# A nanobody against a DUF4258 domain-containing protein

The binder covered a mixed surface of helix, strand and loop on a DUF4258 domain-containing protein from Alphaproteobacteria, where acidic side chains lay beside aromatic and aliphatic ones.

Target: MHLTRHAEHRSIKRNIPMHVMDAIYEFGSPHPSRGLLSLTLDRKAIDLAAEDKVRRRHELCRYSGTYLIVDNEEQIVTVARRTRRFRH

Starting nanobody: QVKLEESGGGSVQAGGSLRLSCAASGHTDNIRIMGWFRQVPGKEREGVARILVKSGAAWYADSVRDRFTISQDNAKNTVYLQMNSLKLEDTAIYYCTLVYLKGGNPLRIQNVWGQGTQVTVSS

Modelled complex:
Amino acid sequence: MHLTRHAEHRSIKRNIPMHVMDAIYEFGSPHPSRGLLSLTLDRKAIDLAAEDKVRRRHELCRYSGTYLIVDNEEQIVTVARRTRRFRH
Amino acid sequence: QVKLEESGGGSVQAGGSLRLSCAASGHTDNIRIMGWFRQVPGKEREGVARILVKSGAAWYADSVRDRFTISQDNAKNTVYLQMNSLKLEDTAIYYCTLVYLKGGNPLRIQNVWGQGTQVTVSS
Repeated sequence: MHLTRHAEHRSIKRNIPMHVMDAIYEFGSPHPSRGLLSLTLDRKAIDLAAEDKVRRRHELCRYSGTYLIVDNEEQIVTVARRTRRFRH
Repeated sequence: QVKLEESGGGSVQAGGSLRLSCAASGHTDNIRIMGWFRQVPGKEREGVARILVKSGAAWYADSVRDRFTISQDNAKNTVYLQMNSLKLEDTAIYYCTLVYLKGGNPLRIQNVWGQGTQVTVSS
């Protein structure tokens, strides 16, 4: 099965807990996204945010790959998750 | 109620260095991101360097990587952009920017932009 790239990316703003969003703002891995700033809850970000707390690491890992798109001009935050590719 | 105070712009010969400073004042507890954009007249603004103030994680545009360094002094709510090995194409108006969370709410951000400072690199 093939999913289009657009179908793999969705803004799910209301489904991401606020403490996860705050962790992304504090520790997310930054990179550009079409002239905007993307902050990703990747492995490095989770390691930093968890601070050796196993329970916090487990909680954050549930949201691995979540990213925020921050638009400096529009004051809008887009929240999305990247999903794994599907096969067959 | 967050204000930015920029300094450090000016003119320099190619190969030279400048250091930009940007100090935030007011209700600074909810600041998350600080950094610089630049704009050459007639072109779109482009991001130069951004730093997450809590972690120190930084991002650089490819055109400035290895020449520019963003750093912070958390005690003064200040970020610095050290610009080394300056090139003619670095000539632009540099704007300090920050992003903060209104009331600490991750769903409510506000962006603040400085007045801009001219950086001119000559041969």

All structures and outcomes were computed from modelled interfaces, and none was measured. Numbering is sequential along each chain, rather than by an antibody scheme. Substitutions were made in the template, meaning the best binder so far.

## 1. Position 109

I to L at position 109 changed a CDR3 residue lying against the target's Y25 and V77. The mutant was flagged as probably looser than the template. It had no reliable pose, so contacts could not explain the loss.

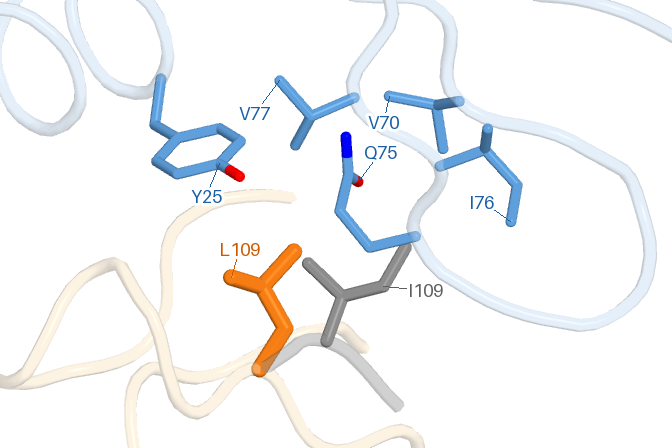
I to L at position 109 near target Y25 and V77, with the old side chain gray, the new one orange and target residues blue. These views use one predicted model apiece and draw its polar contacts as dashes; only those that persist from model to model count as bonds in the text.

## 2. Positions 52 and 101

L to F at position 52 (CDR2) accompanied L to I at position 101 (CDR3). The former leucine had touched target F27, G28 and L39, the latter Y25. Predicted binding was sharply reduced. Both substitutions stayed hydrophobic but changed shape, and without a credible pose neither could be singled out.

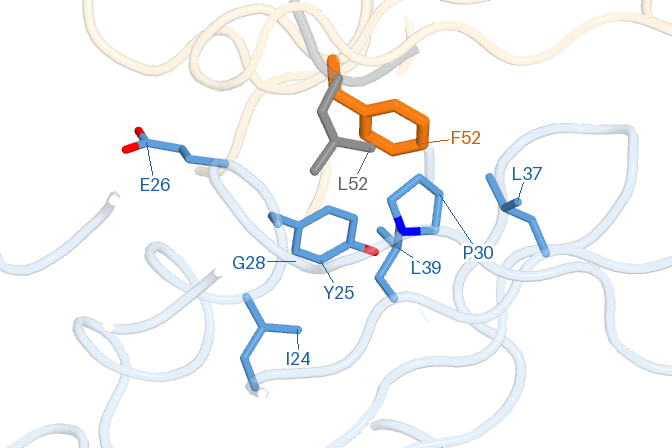
L to F at position 52 near target G28 and L39.

## 3. Positions 57 and 107

A to S at position 57 (CDR2) and L to D at position 107 (CDR3) replaced residues touching target P30 and M21, respectively. The mutant was expected to grip far more loosely. Its placement was uncertain, but polar groups, especially a charge, plausibly suited these nonpolar partners poorly.

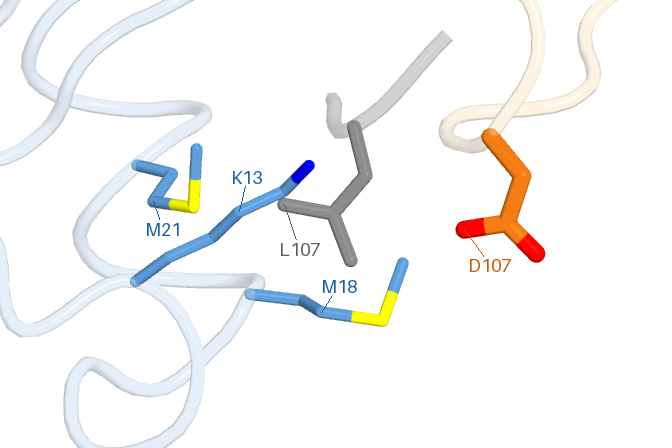
L to D at position 107, overlaid on the earlier pose near target M18 and M21.

## 4. Positions 33, 52 and 54

This mutant combined I to V at position 33 (CDR1), L to R at position 52 and K to R at position 54 (CDR2). The old residues had contacted target L37, the F27/G28/L39 patch and E26, respectively. It was flagged as probably tighter and became the template.

The pose shifted, bringing V33 against target E74. Binder R52 formed a salt bridge with E74 and a hydrogen bond to the Y25 backbone, while R54 bridged to E26 and E51. Charge pairing probably helped, though no substitution was isolated.

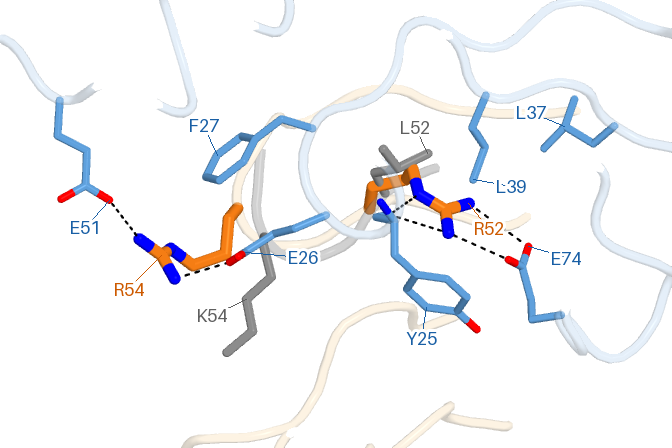
L to R at position 52 and K to R at position 54, with target E26, E51 and E74.

## 5. Positions 32 and 50

R to K at position 32 (CDR1) came with R to Q at position 50 (CDR2). Binder R32 had formed salt bridges with target D22 and E26, and R50 with E74. Binding fell steeply in the prediction. No dependable pose emerged, but removing a positive charge beside E74 may have contributed.

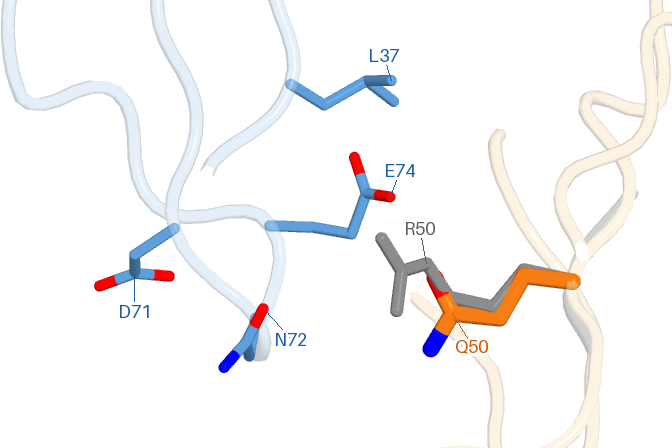
R to Q at position 50, overlaid on the earlier pose near target N72 and E74.

## 6. Positions 33, 52 and 105

The substitutions were V to I at position 33, R to N at position 52 and N to S at position 105 (CDR3). The first two sites had engaged target E74, the third M18. The expected grip was much weaker. The pose was unresolved, though a short, neutral asparagine could not have reproduced R52's salt bridge.

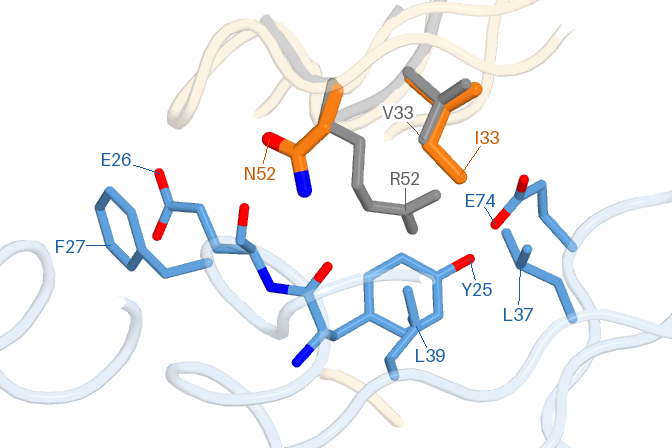
R to N at position 52 and V to I at position 33, overlaid on the earlier pose near target Y25 and E74.

## 7. Positions 33 and 101

V to A at position 33 and L to P at position 101 altered residues resting on target E74 and Y25, respectively. The mutant was flagged as probably far looser. With no trustworthy pose, lost bulk and proline's restriction of the loop remained only possible causes.

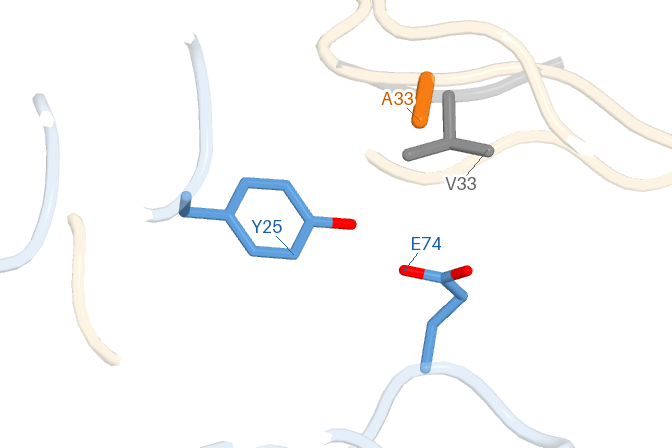
V to A at position 33 near target Y25 and E74.

## 8. Positions 55 and 109

S to A at position 55 (CDR2) was paired with I to M at position 109. The serine had touched target F27, and the isoleucine E74 and Q75. Predicted binding improved, and both substitutions entered the template. The new residues kept the same partners, so contacts did not explain the gain. Alanine may have suited the aromatic ring, or flexible methionine the loop.

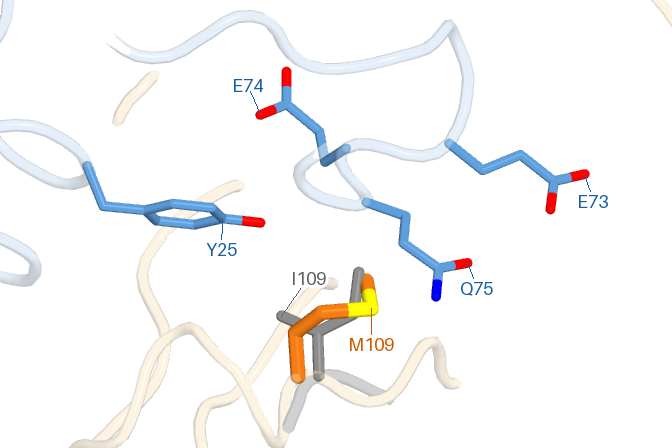
I to M at position 109 beside target E74 and Q75.

## 9. Positions 54 and 55

R to E at position 54 and A to M at position 55 changed neighbors on target F27, with the arginine also bridging to E26. The binder was expected to hold far less tightly. No convincing pose was found. Repulsion from E26 was a likely cause, and methionine may have added crowding.

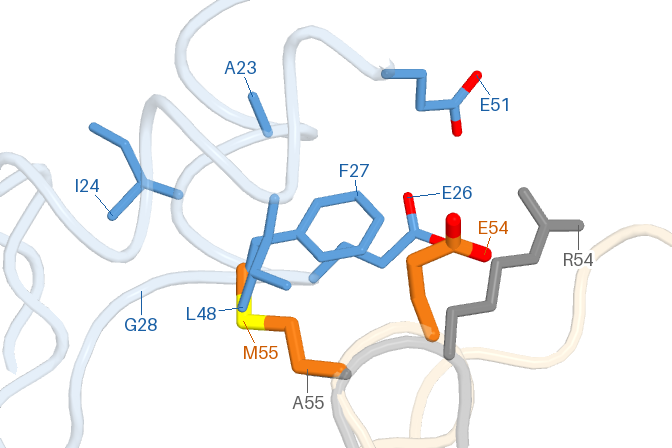
A to M at position 55 and R to E at position 54, overlaid on the earlier pose near target E26, F27 and E51.

## 10. Positions 32 and 111

R to K at position 32 returned alongside N to S at position 111 (CDR3). The arginine had engaged target D22, E26 and Y25, while the asparagine hydrogen-bonded to the E73 backbone. The mutant was flagged as probably much looser. Binder K32 kept the salt bridges but left Y25, and S111 only grazed E73, suggesting that preserving charge was not enough.

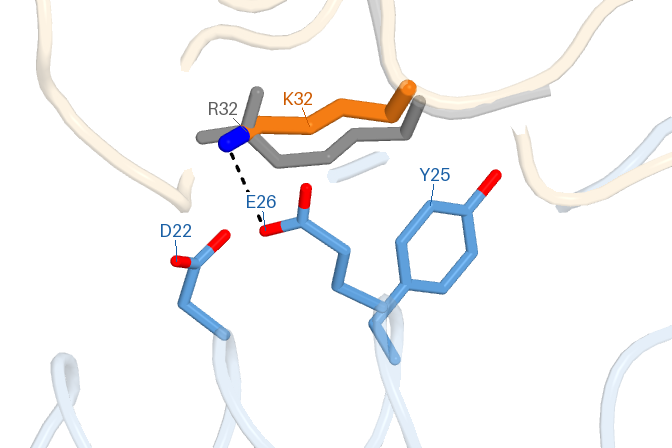
R to K at position 32 with target D22, Y25 and E26.

## 11. Positions 50, 52 and 107

This mutant carried R to Y at position 50, R to N at position 52 and L to Q at position 107. Both arginines had paired with target E74, and the leucine had touched K13, M18 and M21. Modelled binding dropped greatly.

In a shifted pose, binder Y50 met target P30, P32 and L37, N52 hydrogen-bonded to the E26 and G28 backbone, and Q107 retained only M18. These contacts apparently could not make up for the lost salt bridges and nonpolar contact.

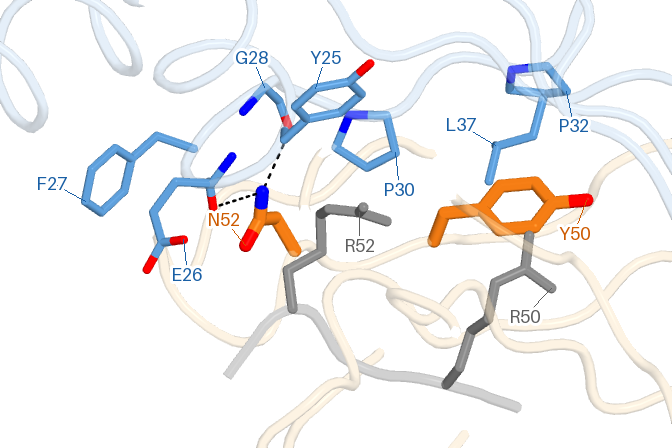
R to N at position 52 and R to Y at position 50, with target E26, G28, P30 and L37.

## 12. Position 57

A to S at position 57, against target P30, was now made alone. The mutant was expected to grip more loosely. Serine scarcely reached P30, and its hydroxyl probably suited the nonpolar ring less well than a plain methyl.

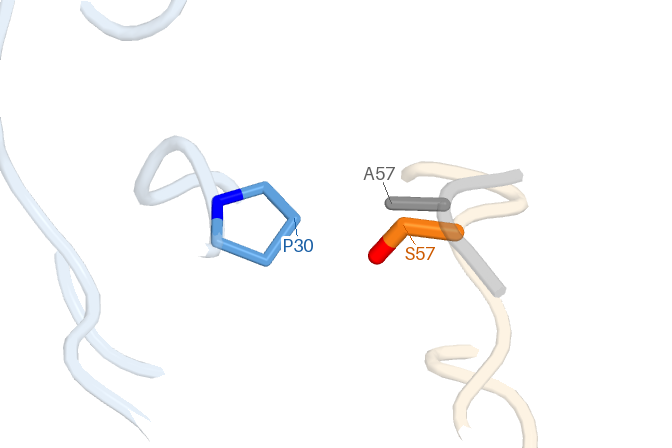
A to S at position 57 beside target P30.

## 13. Positions 99 and 105

V to T at position 99 and N to S at position 105 changed CDR3 residues touching target Y25 and E74, and M18, respectively. The mutant was flagged as probably far looser. Binder T99 only brushed its partners and S105 made no lasting contact. Added polarity at 99 or shorter reach at 105 could have been responsible.

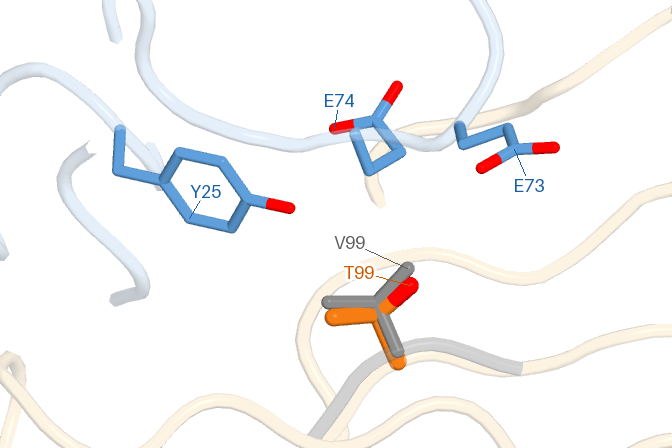
V to T at position 99 near target Y25 and E74.

## 14. Position 32

R to N at position 32 replaced the arginine that bridged to target D22 and E26. Predicted binding was greatly reduced. Asparagine still touched Y25 and E26 but formed neither salt bridge, suggesting that this site needed a long, positive side chain.

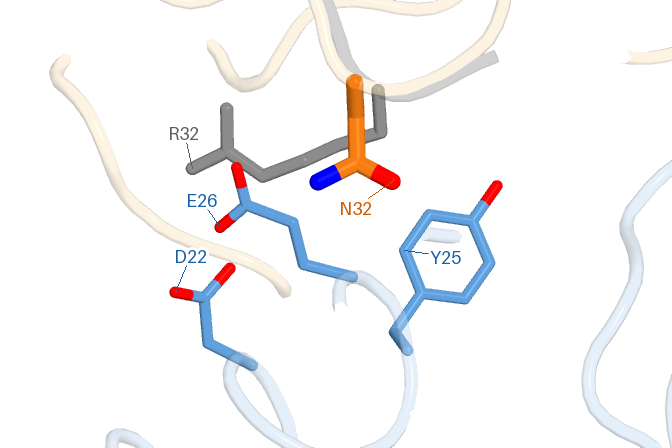
R to N at position 32 with target D22, Y25 and E26.

## 15. Position 107

L to F at position 107 changed the residue against target K13, M18 and M21. The binder was expected to grip more tightly, and it became the template. Phenylalanine kept both methionines and reached T4, A7, E8, S11, I76 and V79. Its ring probably filled a largely nonpolar hollow that leucine had only partly occupied.

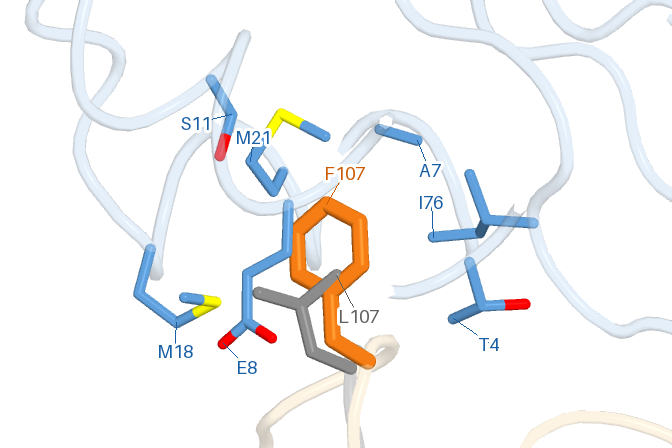
L to F at position 107 among target A7, M18, M21 and I76.

## 16. Positions 32, 54 and 106

R to N at position 32 joined R to H at position 54 and P to F at position 106 (CDR3). The arginines had paired with target D22, E26 and E51, and the proline had nestled against M18, M21, D22, Y25 and I76. The mutant was flagged as probably far looser and had no reliable pose. The position 32 substitution had been costly alone, so the other two could not be judged.

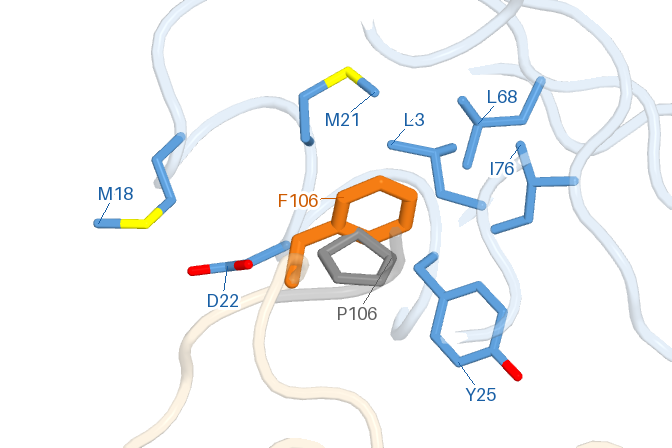
P to F at position 106 near target M18, M21 and Y25.

## What the predictions favored

The best design was mutant 15, which carried V33, R52, R54, A55, F107 and M109. It had a confidently modelled interface and was predicted to bind far better than the start.

Final nanobody: QVKLEESGGGSVQAGGSLRLSCAASGHTDNIRVMGWFRQVPGKEREGVARIRVRAGAAWYADSVRDRFTISQDNAKNTVYLQMNSLKLEDTAIYYCTLVYLKGGNPFRMQNVWGQGTQVTVSS

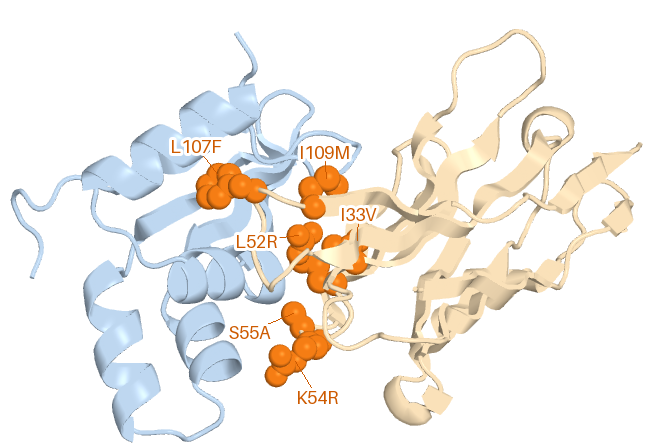
The final complex, with the target pale blue, the binder pale orange and side chains differing from the start as orange spheres.

The predictions favored arginines against the target's acids: binder R32 at D22 and E26, R50 and R52 at E74, and R54 at E26 and E51. Binder R108 also paired with E8. They favored an aromatic ring at 107 for the hollow by target M21 and I76, and alanine at 57 against P30. The best design also placed V99, L101 and P106 against target Y25, A55 on F27, and M109 and N111 along the E73–Q75 loop, although these were never tested singly.

The clearest predicted changes to avoid were neutralizing position 32 and adding a hydroxyl at 57. Combined substitutions also argued, less directly, against removing positive charge at 50, 52 or 54 and against polar side chains at 99 or 107.